# Side-chain swaps in a minibinder against HpaII

The target, restriction endonuclease HpaII from Bacteroidota: MLTGNIGEWSEPYALLKLIVDKKLHLGEENFKKVEDVFYPILKIIRNEKDRNVSFSYEDELIIITDGKLLLKIPIYEFIENTKLCLNEIKAKKKSKGAFSIPQIEIFLNSFSINTLKAKSKLKNDITIQIEDPNSFLMPTLGFSVKSQLGRPATLVNASGATNFTFLIKGNYLDESIILKINDAKEFSEKIEIIKNSGASLEFEKVDNEVFVTNLQTVDFNFSKILAEVILMFYTNNISSENTIPKFITKIEEINPIGYNLSINSKMYEMMMKKFLTDYALGMRAAEVWTRDYQATGGYLIVKDDGELICYHFYFTKNFENYLYQNTKLETGDPKKHNFGKIYEENGKQKIKLNLQIRFIK

The starting binder, 85 residues long: MDDEERSVVAALRALRRDHDKDFRDLARAFIEAVSGGGDSEALRKFRKQLIKVLRAQDNDDSDKRIFELLKYILKRRYGIYIEII

Structure prediction before any mutation:
């Protein structure tokens, strides 16, 4: 019997809903469908471990092949089971455990889908061929499924490789002050104590040299830009949401790099969008980034009401705006990733701060 | 259940597969699908089992006849097509 959490059941739900909709809807930054914009679906592909299962349309029949069998099943079965699936998922909205939906499992099995999560080397959950009437192309686009009904995912996971080292400048911190800093539970309190002691934080380095190299593919100065963003995040509550755009707005006011913002006021925004996009496409902190996409370049969103919208790199501006508007900074585990304590190295006092970024919804 | 469906049940039960649990499960799933008040869950269980058997089968001629009858009944009764590519 298949069991999974809300997010895991949202994958087969998204498949069923796409089949029923016959259309792919582009999302705006606020998760509303872009008005009057949709793309007819020509084919959907969902990988099982040892085969591809594809779905296409013929009148009121759904044509399904798994490479050996061809099935034609009336669309009304998909309509009924899509509604049932959504209702069952919503009934578990406040639960935190795995659950089963036996009726949906049996339905999926009745057309060669035997798993909740797809298997693909590109880690896409669903692949969709659309008709693009503006370009007269029929691109095949891969998607990861994200669900507003479940927990938000991380984009940039915390690790030792995402640590940024800061030098303590100004007054030397004595042992009693260091103990107070290291014992404080809130990072804003740690930084307040440092500042009240007549000291300040100066960015020294990104700890992992592979990560610093990857960040330079975004921009030579991007490590410094991120360091400023991280310092703002840990210093105080800039916003209750800690959203990426709010930090970038503050960075634009400070202009720590000294770009000519009268010519291009969006310099910092563009670089942050490039970074978030590269990470969504497969950049990692500890692995050399060569722009070999290891992800699908797309997100298919199951909204709270069960409607679907998408954000895909094929629609580059839309994809970049989605990542920018829907991510936030958060604190990882300081003990697990070894940050947040004052230490001494070569006669200099230092503290590490960590980068972790999560989707808001 | 009609006479063709009874014939298929009898043929499935008579089909000698000394070690083939999958054929026995297919017969059971088919009987459940056709004997009740049209329970859609039973139909989907039958389709699941038929797909499993069709994917695994070699091309024995006696099996082909049974499978053509099953595919015919599934199409006739439920409007569902299954073919081997």
């Amino acid at each position: 019997m298949l069991t999974g959490n809300i997010g895991e059941w949202s994958e087969p739900y998204a498949l069923l809903k796409l089949i029923v909709d016959k259309k792919l809807h582009l999302g705006e930054e606020n998760f509303k469908k872009v008005e009057d914009v949709f793309y007819p679906i020509l084919k959907i592909i969902r990988n099982e471990k040892d085969r591809n299962v594809s779905f296409s349309y013929e009148d009121e029949l759904i044509i399904i092949t798994d490479g050996k069998l061809l099935l034609k099943i009336p669309i009304y079965e998909f309509i009924e089971n899509t509604k049932l699936c959504l209702n069952e998922i919503k009934a578990k909205k406040k639960s935190k455990g795995a659950f089963s939906i036996p009726q949906i499992e049996i339905f999926l099995n009745s057309f060669s889908i035997n798993t909740l999560k797809a298997k693909s080397k590109l880690k896409n959950d669903i692949t969709i061929q659309i008709e693009d009437p503006n370009s007269f192309l029929m691109p095949t686009l891969g998607f990861s499924v994200k669900s507003q009904l479940g927990r938000p995912a991380t984009l940039v996971n915390a690790s030792g490789a995402t640590n940024f080292t800061f030098l303590i400048k100004g007054n030397y911190l004595d042992e009693s002050i260091i103990l107070k800093i290291n014992d404080a539970k809130e990072f804003s309190e740690k930084i307040e104590i440092i500042k009240n002691s007549g000291a300040s934080l100066e960015f020294e380095k990104v700890d992992n040299e592979v990560f610093v190299t990857n960040l330079q593919t975004v921009d030579f100065n991007f490590s410094k830009i991120l360091a400023e963003v991280i310092l703002m995040f840990y210093t105080n509550n800039i916003s209750s949401e800690n959203t990426i755009p709010k930090f970038i707005t503050k960075i634009e006011e400070i202009n720590p790099i000294g770009y000519n913002l009268s010519i291009n006021s969006k310099m910092y925004e563009m670089m942050m969008k490039k970074f978030l996009t590269d990470y969504a496409l497969g950049m990692r902190a500890a692995e050399v980034w060569t722009r070999d996409y290891q992800a699908t370049g797309g997100y298919l969103i199951v909204k709270d009401d069960g409607e679907l919208i998408c954000y895909h790199f094929y629609f580059t501006k839309n994809f970049e705006n989605y990542l920018y508007q829907n991510t936030k900074l958060e604190t990882g585990d300081p003990k697990k990733h070894n940050f947040g304590k004052i230490y001494e190295e070569n006669g200099k006092q230092k503290i590490k701060l960590n980068l972790q970024i999560r989707f808001i919804k | 259940m009609d006479d063709e469906e009874r014939s298929v049940v009898a043929a499935l039960r008579a089909l000698r597969r000394d070690h083939d649990k999958d054929f026995r499960d297919l017969a059971r799933a088919f009987i459940e699908a056709v004997s009740g008040g049209g329970d859609s869950e039973a139909l989907r269980k039958f389709r699941k089992q038929l797909i499993k058997v069709l994917r695994a089968q070699d091309n024995d001629d006696s099996d082909k006849r049974i499978f053509e009858l099953l595919k015919y009944i599934l199409k006739r009764r439920y409007g569902i097509y299954i073919e081997i590519i």

The site combined a helical surface of the target with the edge of a β-sheet. The binder's third helix lay against target I106, F107, N109 and S110 and reached across to L69 and L71, with its arginines forming salt bridges to target E77 and D66. The binder's C-terminal strand and tail, residues 81 to 85, paired with the target backbone at K72, L70 and K68.

Every structure and binding outcome described here was computed, not measured. Each variant was made from, and compared with, the best design up to that point, called the baseline.

## Y78→W + Y81→P

Computed binding went down sharply with this pair, and the variant could not be placed reliably on the target. Binder Y78, in the fourth helix, had only grazed target P74 and Y76. Y81 had packed against target L61 and K72 and made a backbone hydrogen bond with K72. Proline lacks an amide hydrogen and fits poorly within a paired strand, making it the likelier culprit, although the bulkier tryptophan may have contributed.

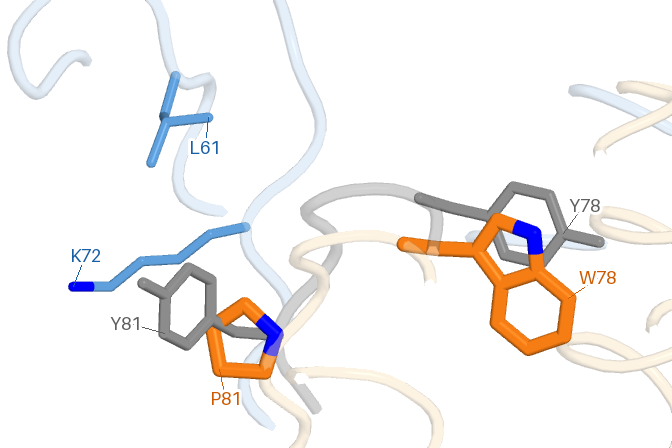
Y81→P and Y78→W with target L61 and K72; in the close-ups, old side chains are gray, new ones orange and target residues blue. In every panel, a dashed line is a polar contact in that particular model; only those that persist from model to model count as bonds in the text.

## L54→A

This single swap was expected to hurt badly. Binder L54, on the third helix, had rested against target L69, and with alanine no convincing complex emerged. The loss seemed large for such a modest contact, so the leucine may also have supported the binder's own packing.

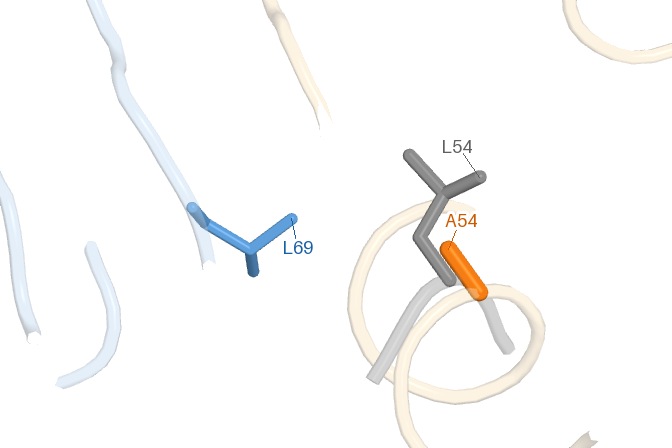
L54→A beside target L69.

## L43→N + E83→F

Together these swaps lowered computed binding. Binder L43 had brushed target E77, and asparagine made no lasting contact. In the strand, F83 kept the backbone hydrogen bond to target L70 and added packing against L70 and K72. The contacts did not explain the decline, though asparagine is a poor helix former and might have weakened the third helix.

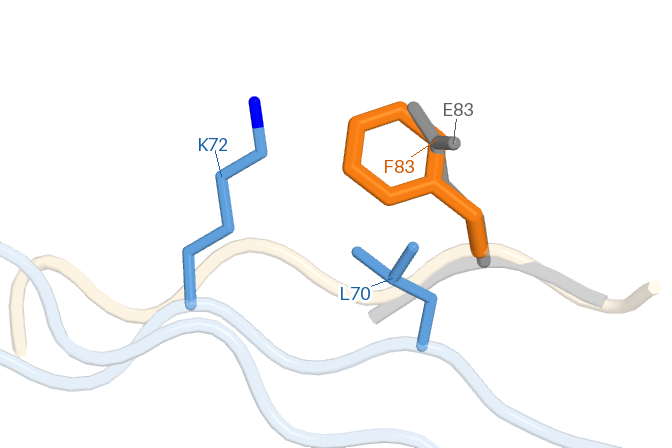
E83→F with target L70 and K72.

## I51→T + I85→Y

The combination was expected to hurt, and its binding mode was uncertain. Binder I51 had sat among target L69, L71 and S110, while the terminal I85 had covered K68, L69 and L70 and bonded to the K68 backbone. Threonine offered less nonpolar surface and tyrosine needed more room, but the two effects could not be separated.

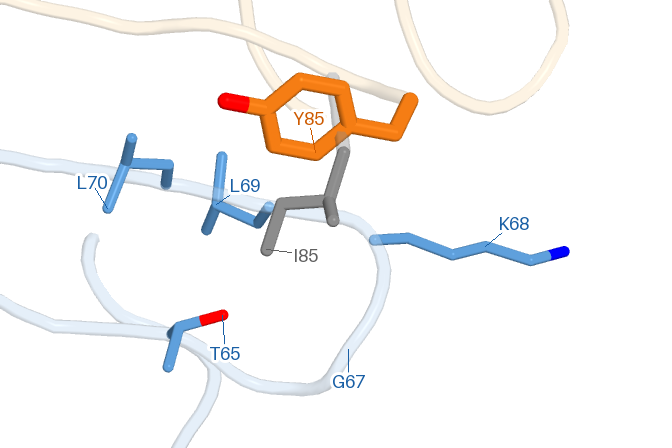
I85→Y near target K68, L69 and L70.

## K45→L + Y81→P

Computed binding fell steeply, with no dependable docked arrangement. Binder K45 had leaned on target I106, a neighbor that leucine should suit chemically. Proline at 81 had now appeared in two heavy losses, which strengthened the suspicion that it disrupted strand pairing at target K72 without proving it.

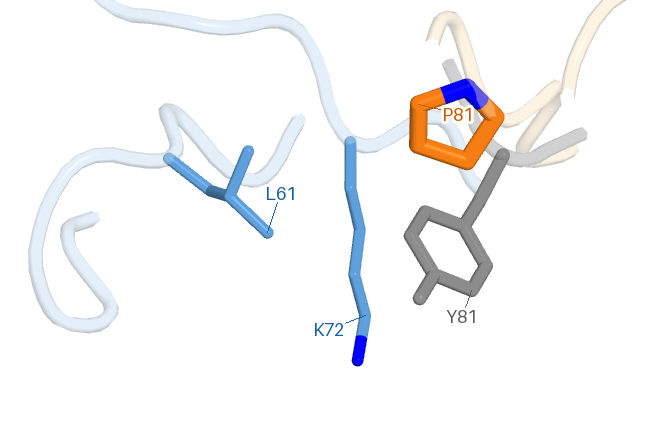
Y81→P with target L61 and K72, the variant laid onto the earlier design's pose.

## K45→I + K48→H

These helix swaps left computed binding about level. Binder I45 packed on target I106 as the lysine had. H48 stayed against target N109 and hydrogen-bonded to its backbone, standing in for the lysine's bond to that residue. Neither positive charge appeared essential, but with no gain the starting design remained the baseline.

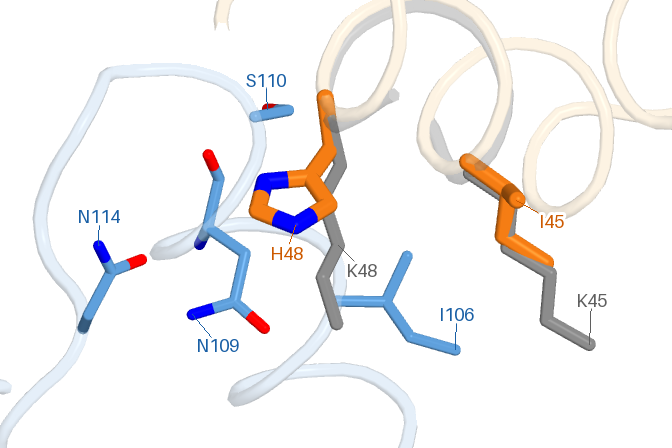
K45→I and K48→H with target I106, N109 and S110.

## R44→E

Reversing this charge was expected to hurt severely. Binder R44 had formed a salt bridge with target E77 and packed against F107; the glutamate variant found no well-defined position on the target. A carboxylate here probably repelled E77 and made a poor partner for the nearby hydrophobic side chains.

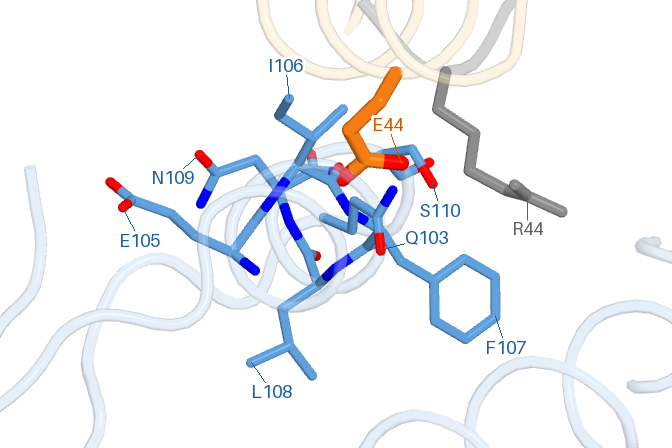
R44→E near target I106, F107 and S110, the variant laid onto the earlier design's pose.

## I51→H + R55→T

Down went computed binding, by a wide margin, and the complex was no longer modelled with confidence. Histidine put a polar ring where binder I51 had met target L69 and L71. Binder R55, though close to the like-charged target R51, had bridged to D66, bonded to the K68 backbone and packed on L69. Threonine was probably too short for those jobs, and either swap could have done the damage.

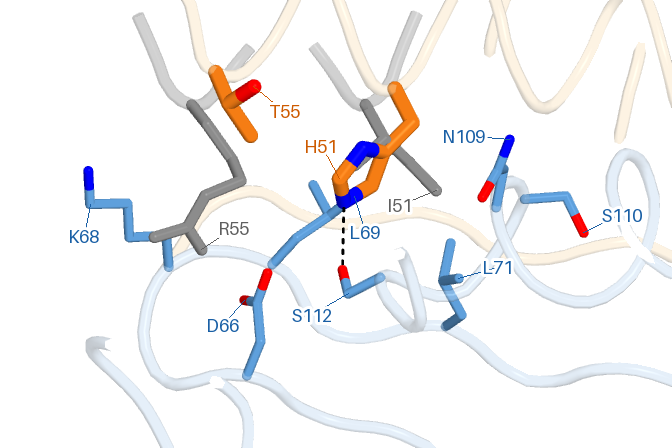
I51→H and R55→T with target D66, K68, L69, L71 and S110.

## R47→Y + I85→Y

A large drop in computed binding followed, again without a trustworthy pose. Binder R47 had tied two target helices to the interface, through a salt bridge to E77 and a hydrogen bond and packing at S110. Tyrosine could not supply that charge. However, I85→Y had also featured in an earlier loss, so the blame could not be assigned to position 47 alone.

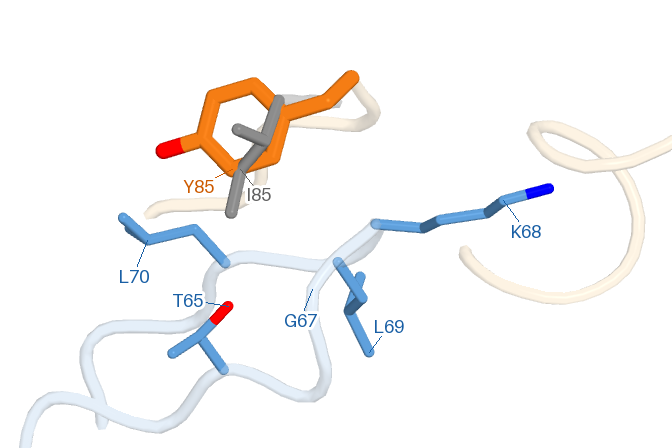
I85→Y beside target K68, L69 and L70.

## E41→M + Y81→T

This pair was expected to help, and it became the baseline. Binder M41 retained the contact with target I106 and added Q103, plausibly because a flexible nonpolar chain suited that surface better than a carboxylate. T81 gave up target L61 but kept both packing and backbone bonding with K72. Threonine favors strands, and the aromatic ring was evidently dispensable here, though either swap might have supplied the gain.

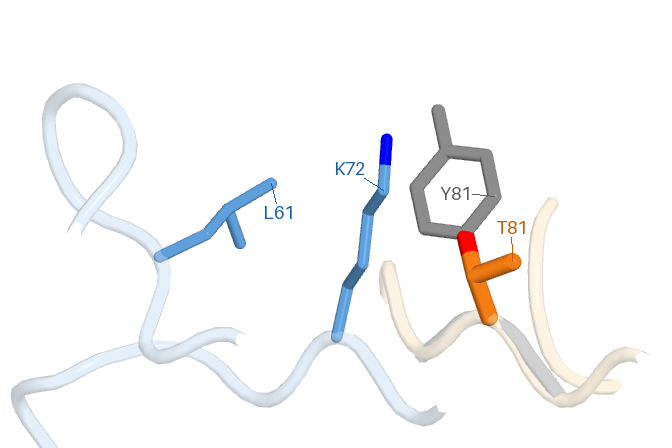
Y81→T with target L61 and K72.

## L54→H + I80→M

On the new baseline, computed binding went down heavily with these swaps, leaving the docking unresolved. Binder L54 had touched target L69, while I80, in the loop before the strand, had only skimmed K72, I73, P74 and E77. As with alanine, losing the leucine might have disturbed local packing, but the longer methionine could also have crowded the loop.

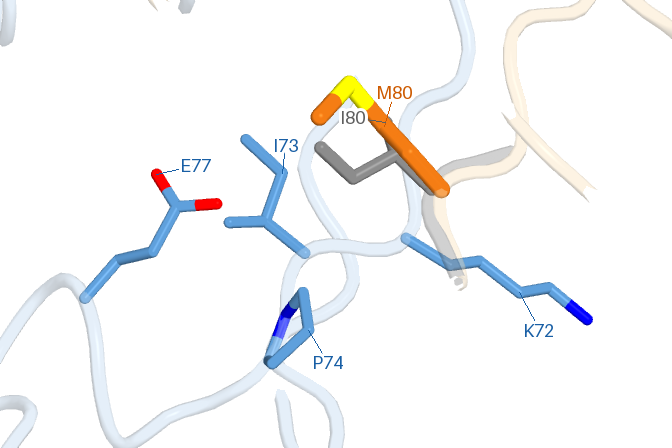
I80→M near target K72, I73, P74 and E77.

## I80→V

Trimming one methyl group raised computed binding, and the swap was carried forward. Binder V80 made the same glancing contacts with target K72, I73, P74 and E77, while M41 picked up packing against target P102. The smaller residue may have let the binder settle slightly differently, but the local contacts offered no clear explanation.

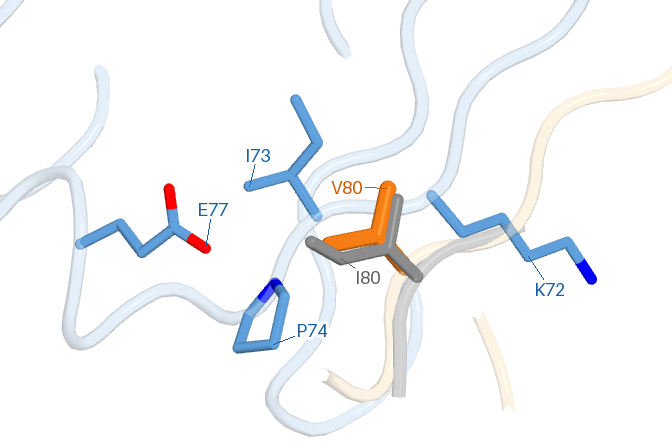
I80→V with target K72, I73, P74 and E77.

## R44→F + I84→V

Computed binding went up with these two swaps, and both joined the baseline. Binder F44 gave up the arginine's salt bridge to target E77, kept its packing on F107 and S110, and added N81 and I106. V84 stayed against target L69. Elsewhere, binder R47 gained packing on target I73 and K48 on I106, while L54 lost its contact with L69.

An aromatic ring filling this largely hydrophobic patch was the likeliest source of the gain, although it was not tested alone. Position 44 evidently needed no positive charge, suggesting that the earlier glutamate had been costly for its own charge and poor packing.

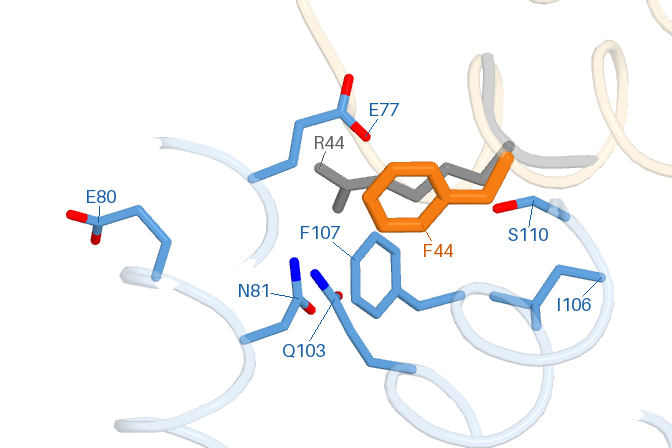
R44→F with target E77, N81, I106, F107 and S110.

## I51→S + E83→V

The pair was expected neither to help nor to hurt, and was not kept. Binder S51 barely reached target L69, L71 and S110, while V83 preserved the backbone bond to L70. Binder R47 lost its bond to the S110 backbone but packed on target L71, K48 met S110, and R55 bonded to S112 and moved clear of target R51. These adjustments, or valine's preference for strands, may have offset the lost packing. Isoleucine at 51 was therefore not indispensable in this setting.

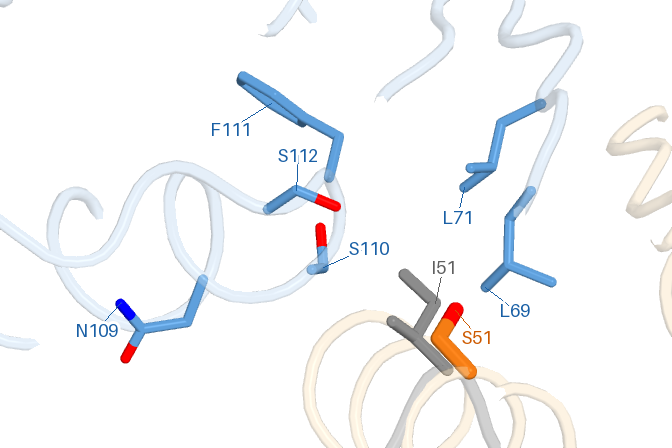
I51→S with target L69, L71 and S110.

## L43→K

Computed binding hardly moved, and the baseline stood. Binder K43 turned a marginal contact with target E77 into a salt bridge, while R47 lost its packing on target I73. Since R47 already paired with E77, a second cation may have had little to add.

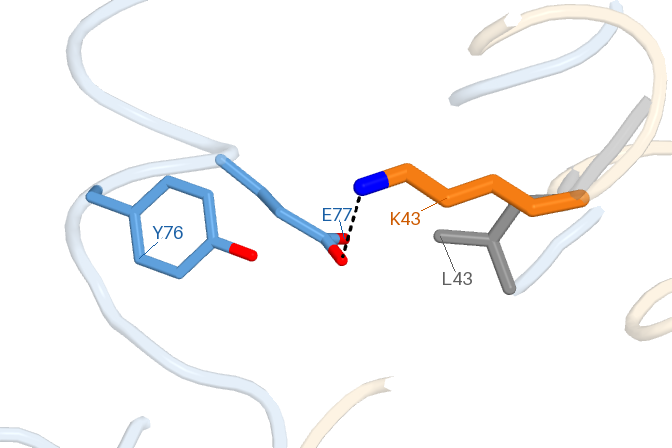
L43→K with target Y76 and E77.

## What the target favors

The best design overall carried E41→M + R44→F + I80→V + Y81→T + I84→V. Its computed binding was far above the starting design's, and its interface was predicted with confidence.

Its sequence: MDDEERSVVAALRALRRDHDKDFRDLARAFIEAVSGGGDSMALFKFRKQLIKVLRAQDNDDSDKRIFELLKYILKRRYGVTIEVI

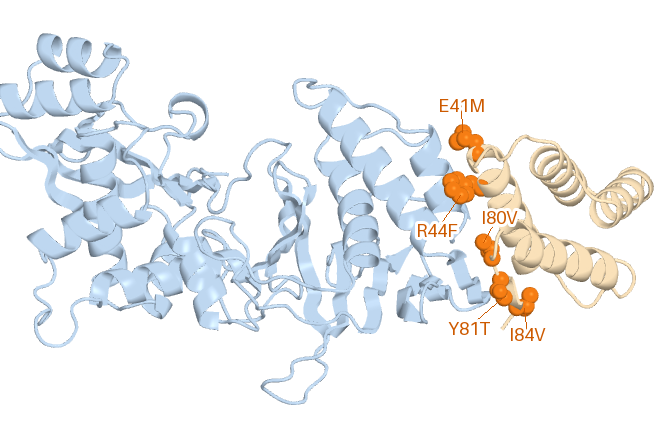
The final complex, with the target pale blue, the binder pale orange and side chains that differ from the start as orange spheres.

The predictions favored a helix presenting nonpolar surface to target I106 and F107, with methionine at binder position 41 and phenylalanine at 44. Binder K45 and K48 flanked this patch and tolerated isoleucine and histidine, and S40 hydrogen-bonded to target Q103. Long cationic side chains at 47 and 55 reached target E77 and D66; both arginines seemed worth keeping, though neither was swapped alone. Binder I51 covered target L69 and L71 but had some latitude, whereas leucine remained the safe choice at 54 even without a direct contact.

At the sheet edge, the predictions favored unbroken backbone pairing from binder 81, 83 and 85 to target K72, L70 and K68. Compact β-branched residues suited this stretch: valine at 80 and 84, threonine at 81, and isoleucine at 82 and 85. They argued most clearly against glutamate at 44 and alanine at 54 and, from paired swaps only, against proline at 81 and tyrosine at 85.